# Reading an antibody interface with RPB7

Target, RNA polymerase II subunit RPB7: MFFHVNLDHEILLHPRYFGPNLLQTVKQKLFSEVEGTCTGKYGFVVAVTTIDNIGVGLIQPGRGFVVYPVKYKAIVFRPFKGEVLEGIVTQVNKIGIFADIGPLSCFISKQSIPADMEFDSLSNPQCYKSKDEDAIIQVDDEIRIKIVGTRVDAKEIFAIGTLMDDYLGLIN

Starting antibody Fv: VH: QVQLVQSGAEVKKPGASVKVSCKAFGYTSEVYFMHWVRQAPGQGLEWVGWIFFFLDLYNYAQKFQGRVTMTRDTSISTAYMELSRLRSDDTAVYYCARSNPSKPGEIIWGQGTMVTVSS VL: DIQMTQSPSSVSASVGDRVTIACRASTSVRNSLNWYQQRPGKAPQLLIYAASNLKSGVPSRFSGSGSGTDFTLTINSLQPEDFATYYCQQYRYSPLTFGGGTKLEIK

Co-folded model of the target and the binder:
Amino acid sequence: MFFHVNLDHEILLHPRYFGPNLLQTVKQKLFSEVEGTCTGKYGFVVAVTTIDNIGVGLIQPGRGFVVYPVKYKAIVFRPFKGEVLEGIVTQVNKIGIFADIGPLSCFISKQSIPADMEFDSLSNPQCYKSKDEDAIIQVDDEIRIKIVGTRVDAKEIFAIGTLMDDYLGLIN
Amino acid sequence: QVQLVQSGAEVKKPGASVKVSCKAFGYTSEVYFMHWVRQAPGQGLEWVGWIFFFLDLYNYAQKFQGRVTMTRDTSISTAYMELSRLRSDDTAVYYCARSNPSKPGEIIWGQGTMVTVSS
Amino acid sequence: DIQMTQSPSSVSASVGDRVTIACRASTSVRNSLNWYQQRPGKAPQLLIYAASNLKSGVPSRFSGSGSGTDFTLTINSLQPEDFATYYCQQYRYSPLTFGGGTKLEIK
């Protein structure tokens, strides 16, 4: 799910950039430093929307740089438990399916794949297919995934999903 | 920055086993694949398999099924690859390489471990 | 298994030249293709990921293009440090597979 959130960031600048272009320099440095990053607390920063405040520059004793506190708003992406998302299959193997859900990764264990679908190691590419062969899930297929949990590390969010429901799985 | 440091070179006889370690230094998450890739002298690169560090999932190339075991110890940020029933054609440099499923440009290689199998 | 075919297997060139290295996959791997540089006695280093994306810190004289089955690595204005072996690698299908390598030598 996408959210519009208030965030803080500190910009380090060399004093040579103190001039009429300071604001533009701070803006450009903010975009390059925060867009495309992820934190467990806020999720994946998709885009900066507004810069609300650029604070007074603070000289760091002994370092020769100035620190600018910046308050800004951004659109972030964060998956919820219970949310249904569309993903693109990136790996298929005997332990399950990896898929991309927008900017983040998701794993679907074999036990979270409907029991009538079996791993076919003899196919190239390898796939999961139903016993009557009406449904085949392979790399690059689009699937509907229910998020059953998220796992969080210091700089990462990773989702765990299931296809165990009638409306989940391969999207035709 | 994250750095991967592998265990030292090993000389083994045919039929023995070898266990290579790969320790991560620096600030790291556990959400990554640790790949093992080998390179015989004068040859190209060959993928052996990966372990997904966060969930203790693994996937081995079929060529190595039954002979390779990949493990990890999260408390010391270390991955292991054990190869059994060694043959002379297992002589190679063994690399660990880490990839991040969310950040495809973040791939970090270890320095390599030479494993020599000779009678 | 997805077979990755690189050509040429070796190339001799001079500093300042443009060099193009080709990589062909036996089945579409879409954009799931990396390019690596390996200097003698060193581990491989990532240059290009997802077919065309330059890794941070890699000089802009390197570029990648292509999708599906046909990919190229181009080095504009060769530098002395560019003489190495280059590998393509697909990561869409298990097992992960590498091209046979292209050795770039000084003329």

The site lies mostly on target strands. Heavy-chain loops cover a hydrophobic patch formed by target I95, F98, F107 and F158, with R151 and E156 nearby. The light chain meets target P125, V139 and D140.

Every structure here is computed, and every verdict on binding is predicted from a modelled interface rather than measured. Antibody residues are labelled heavy or light and numbered sequentially along each chain. Each mutant is compared with the parent sequence, the best design so far.

## Heavy F to Y at position 54

Problem: What does adding a hydroxyl to this CDR-H2 ring do?

Solution: Predicted affinity falls sharply. Heavy F54 rests against target R151, whereas the mutant cannot be placed reliably. The hydroxyl may crowd the site or be buried without a partner. The parent sequence stays.

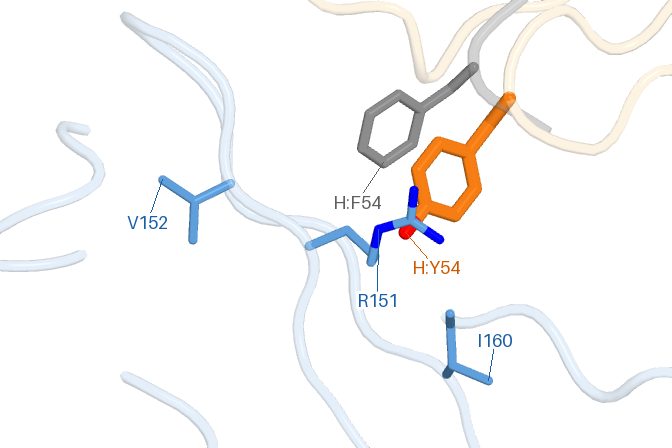
Heavy F to Y at position 54 on the parent pose near target R151, with the old side chain gray, the new orange and target residues blue. Only one of the repeated predictions is pictured each time, with dashes for its possible hydrogen bonds; the description keeps to bonds found in a majority of the models.

## Heavy Y to R at position 27 and F to Y at position 54

Problem: What if a CDR-H1 arginine accompanies that tyrosine?

Solution: The calculation strongly disfavors the pair, and neither is kept. Heavy Y27 only grazes target A154, and the mutant has no dependable pose. Tyrosine at position 54 was already costly alone, so the arginine's effect is unknown.

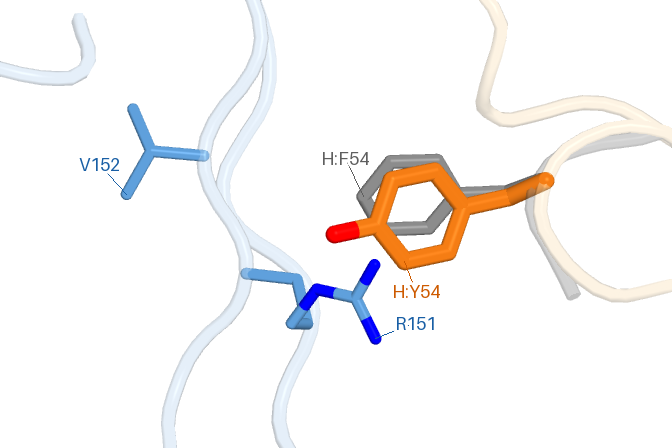
Heavy F to Y at position 54, overlaid on the parent pose beside target R151 and V152.

## Light Y to K at position 93

Problem: How does lysine compare with this CDR-L3 tyrosine?

Solution: It is expected to hurt badly, so tyrosine stays. Light Y93 lies against target P125 and V139; no convincing arrangement emerges with lysine. A flexible, charged chain probably covers these nonpolar residues less well than a ring.

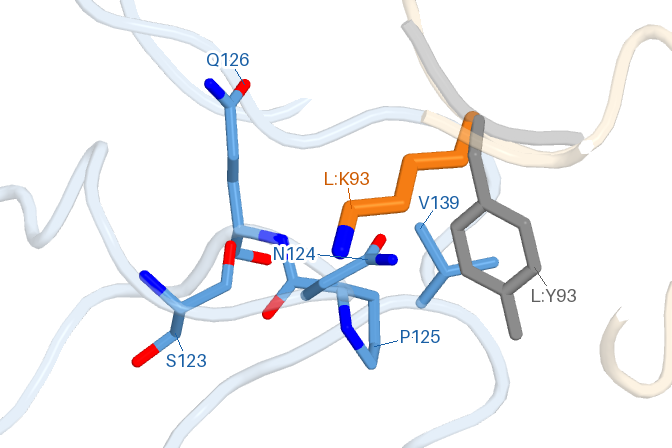
Light Y to K at position 93, laid onto the parent pose near target P125 and V139.

## Heavy Y to W at position 27 and light R to Y at position 92

Problem: What follows from enlarging a CDR-H1 ring and adding one to CDR-L3?

Solution: The predicted effect is strongly negative, and both are dropped. Heavy Y27 has little contact to lose, but light R92 touches target V139 and forms a salt bridge with D140. Losing that charge is a plausible cause, though the substitutions are not separated and the mutant's pose is uncertain.

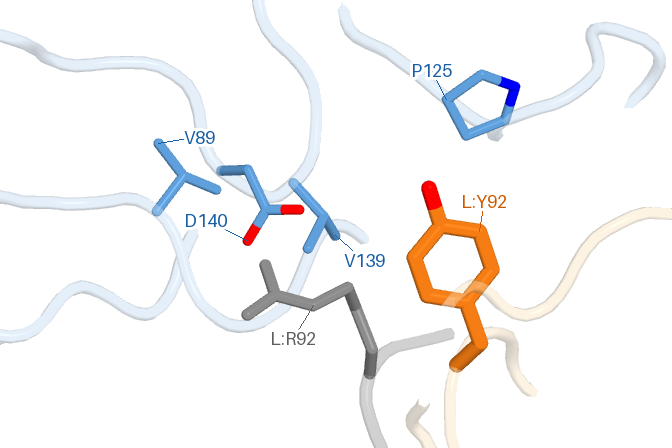
Light R to Y at position 92 beside target V139 and D140.

## Heavy L to V at position 57 and light R to Y at position 92

Problem: What if the same light-chain tyrosine comes with a shorter CDR-H2 side chain?

Solution: This pair is predicted to destabilize the complex greatly, leaving the parent sequence unchanged. Heavy L57 sits against target I95 and F107, which valine may not reach, and tyrosine cannot replace light R92's salt bridge. No reliable pose results, and either substitution could be responsible.

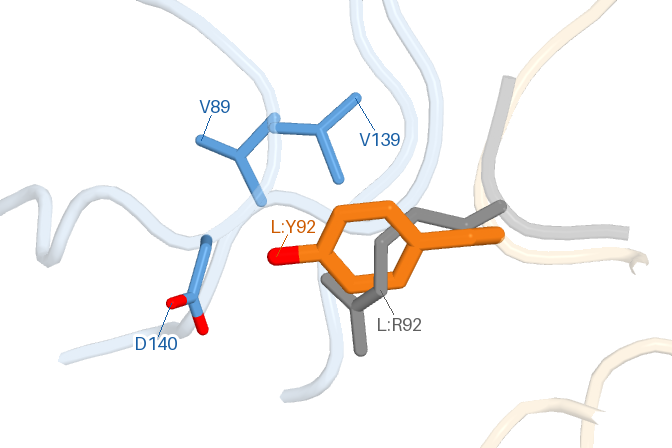
Light R to Y at position 92, superimposed on the parent pose near target V139 and D140.

## Light Y to W at position 93

Problem: How does a larger aromatic fare at this CDR-L3 position?

Solution: Predicted affinity falls steeply, and tyrosine is retained. Its fit against target P125 and V139 has no trustworthy counterpart in the mutant. Taken with the lysine result, this suggests that shape matters and aromatic character alone is insufficient.

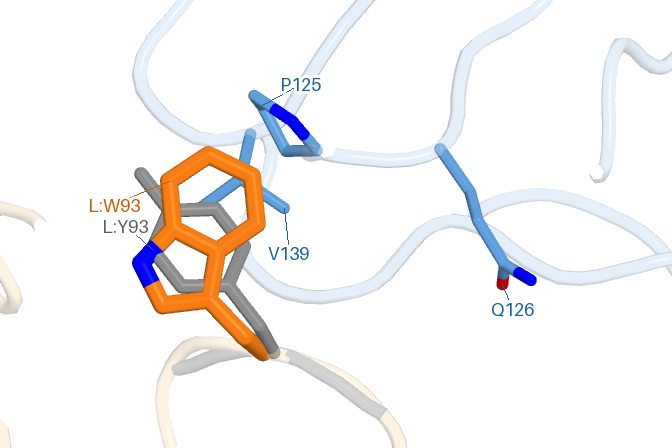
Light Y to W at position 93 on the parent pose, with target P125, Q126 and V139.

## Light S to R at position 32

Problem: What does a long, positive side chain do here in CDR-L1?

Solution: It is predicted to stabilize the complex and joins the parent sequence. Light S32 has no lasting target contact, while R32 forms a salt bridge with target D140, already paired with light R30 and R92. The added attraction apparently outweighs the loss of light R92's packing against target V139.

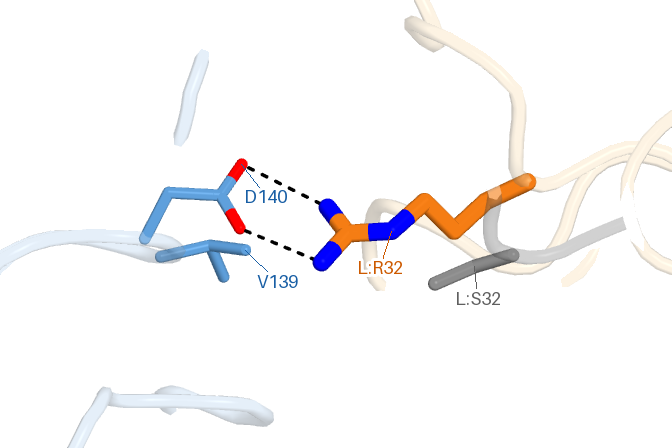
Light S to R at position 32 beside target V139 and D140.

## Heavy L to R at position 55 and light Y to F at position 93

Problem: What happens when CDR-H2 gains a charge and CDR-L3 loses a hydroxyl?

Solution: The combination is strongly disfavored by the calculation and is set aside. Heavy L55 contacts target F107 and F158, so arginine would bring charge onto a hydrophobic patch near positive target R151. Light F93 keeps the ring that meets target P125 and V139, but cannot be assumed harmless. The mutant's placement is unresolved.

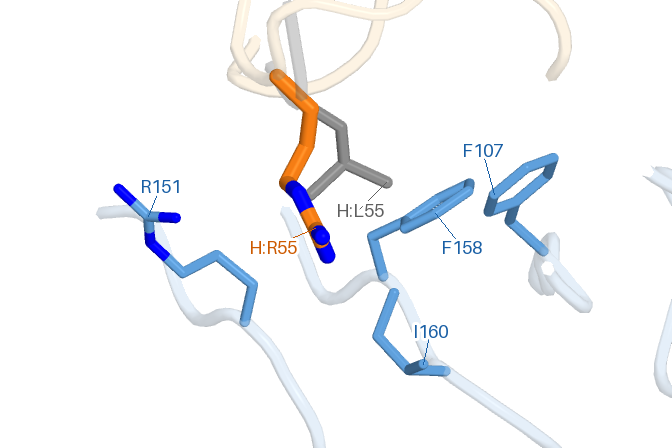
Heavy L to R at position 55, overlaid on the parent pose near target F107, R151 and F158.

## Heavy N to E at position 59

Problem: How does an acid compare with this CDR-H2 amide?

Solution: Glutamate is expected to hurt greatly, so asparagine remains. Heavy N59 only brushes target N93, and the mutant finds no credible pose. So slight a contact does not explain so large an effect.

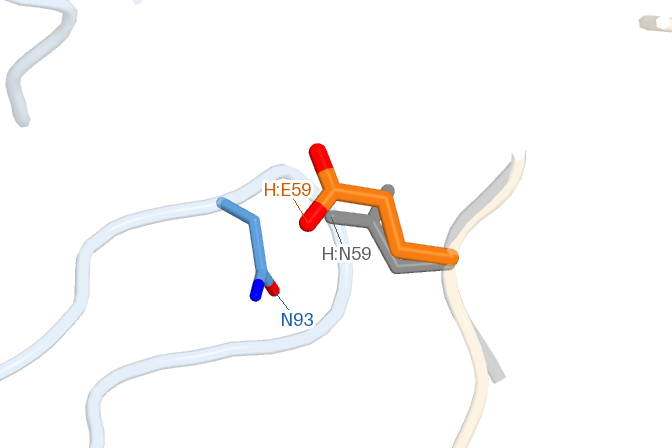
Heavy N to E at position 59, laid onto the parent pose beside target N93.

## Heavy S to Y at position 29 and F to W at position 33

Problem: What comes of enlarging two CDR-H1 residues?

Solution: The predicted effect is very negative, and neither is carried forward. Heavy S29 sits against target E156, and heavy F33 against target Q91 and F98. Extra bulk at either position may disrupt the fit, though the mutant's geometry is too uncertain to tell.

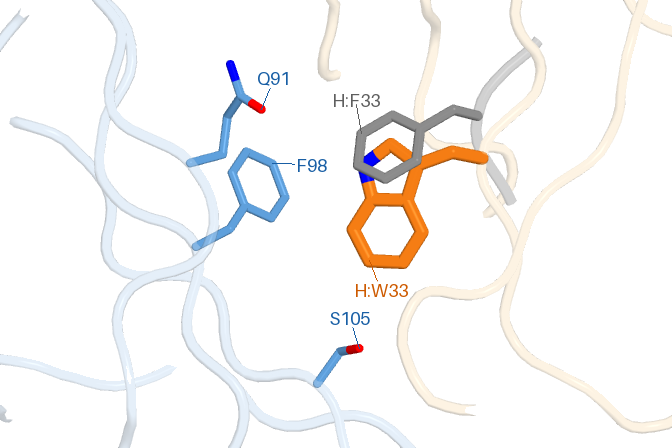
Heavy F to W at position 33 with target Q91, F98 and S105.

## Heavy S to N at position 102

Problem: What does exchanging a hydroxyl for an amide do in CDR-H3?

Solution: Predicted affinity rises, and this mutant becomes the parent sequence. Heavy S102 hydrogen-bonds to target S105. Asparagine keeps that bond, adds others to the target's S105 backbone and E156, and touches target L104. Heavy P101 also gains a backbone hydrogen bond to target S105. The amide's longer reach and extra bonding capacity probably suit this polar edge.

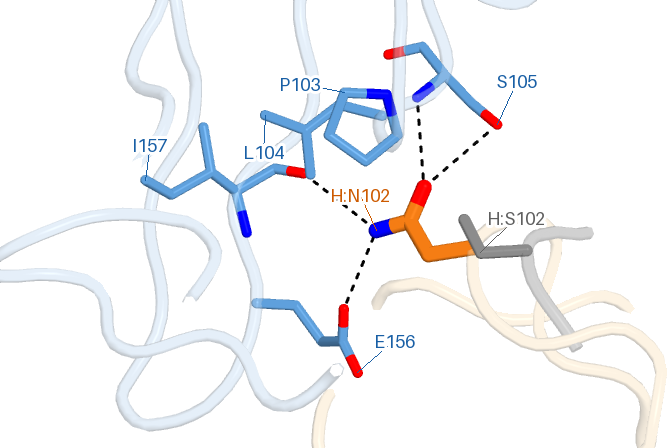
Heavy S to N at position 102 near target L104, S105 and E156.

## Heavy N to H at position 59

Problem: How does histidine fare at this CDR-H2 position?

Solution: The calculation disfavors it, so asparagine stays. In the current parent sequence heavy N59 packs against target N93, and histidine does too. The ring may fit less comfortably, but the contacts leave the difference unexplained.

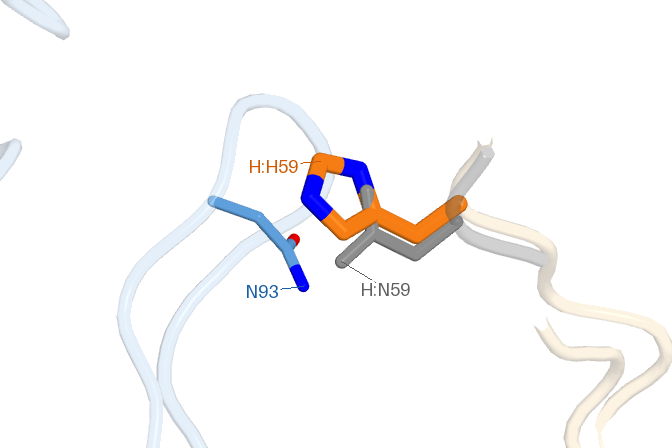
Heavy N to H at position 59 beside target N93.

## Heavy F to L at position 54 and N to K at position 100

Problem: What results from a CDR-H2 leucine together with a CDR-H3 lysine?

Solution: The pair is expected to help, and both enter the parent sequence. Heavy L54 preserves the ring's contacts with target R151 and F158, while heavy K100 turns a hydrogen bond with target E156 into a salt bridge. Charge pairing is a plausible explanation, but neither substitution is tested alone.

Elsewhere, heavy Y27 and S29 gain hydrogen bonds to target E156, and light D1 gains a backbone hydrogen bond to target N124. Heavy P101 and N102 lose their backbone-mediated bonds with target S105, and N102 no longer packs against target L104.

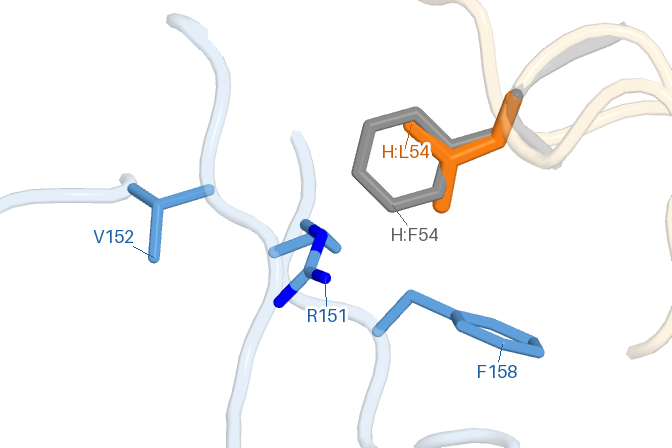
Heavy F to L at position 54 with target R151, V152 and F158.

## Heavy N to S at position 59

Problem: What does a smaller polar residue do at this CDR-H2 position?

Solution: Predicted affinity is essentially unchanged, and the parent sequence stands. Serine gives up heavy N59's glancing contacts with target N93 and K94, suggesting that they contribute little. Light S94 also trades its hydrogen bond to target Q91 for packing.

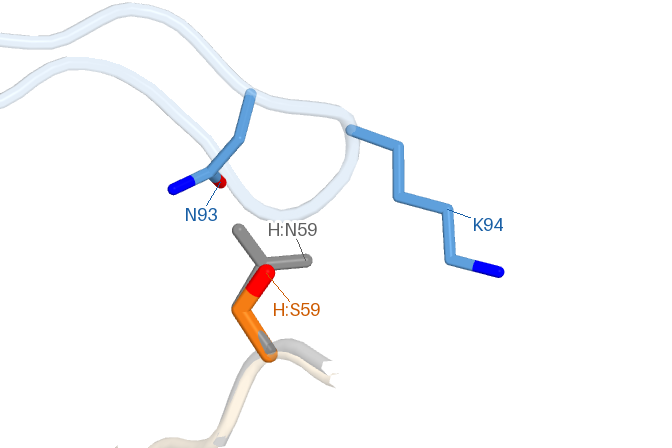
Heavy N to S at position 59 near target N93 and K94.

## The best design and what RPB7 favors

The best design carries light S to R at position 32, with heavy F to L at position 54, N to K at position 100 and S to N at position 102. The calculation favors it far above the start and models its interface with confidence.

Final sequence: VH: QVQLVQSGAEVKKPGASVKVSCKAFGYTSEVYFMHWVRQAPGQGLEWVGWIFFLLDLYNYAQKFQGRVTMTRDTSISTAYMELSRLRSDDTAVYYCARSKPNKPGEIIWGQGTMVTVSS VL: DIQMTQSPSSVSASVGDRVTIACRASTSVRNRLNWYQQRPGKAPQLLIYAASNLKSGVPSRFSGSGSGTDFTLTINSLQPEDFATYYCQQYRYSPLTFGGGTKLEIK

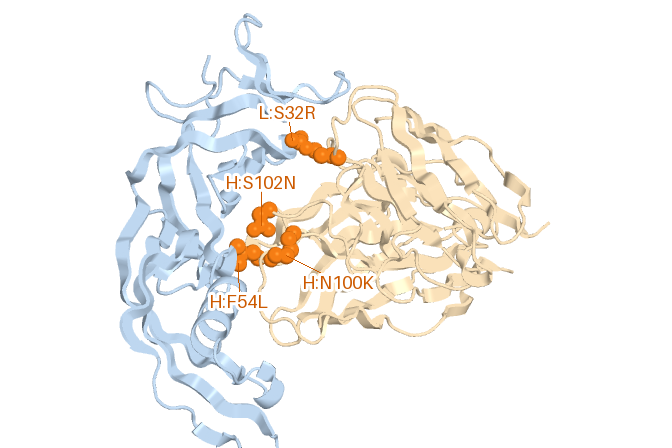
The final complex, with RPB7 pale blue, the antibody pale orange and side chains that differ from the start as orange spheres.

The predictions favor a hydrophobic core, with aromatic heavy F33, W50 and F52 and aliphatic heavy V31, L54, L55 and L57 covering target I95, F98, F107 and F158. Light Y93 supplies a ring against target P125 and V139.

Around that core, they favor positive side chains facing the target's acids: light R30, R32 and R92 at D140, and probably heavy K100 at E156. Heavy Y27 and S29 add hydrogen bonds, and asparagine is preferred to serine at heavy position 102, although its contacts shift with nearby substitutions.

They argue against tyrosine at heavy position 54, lysine or tryptophan at light position 93, and glutamate or histidine at heavy position 59, where small neutral residues suffice. Paired substitutions suggest, less firmly, avoiding charge at heavy position 55, a shorter chain at 57, extra bulk at 29 or 33, and loss of the charge on light R92.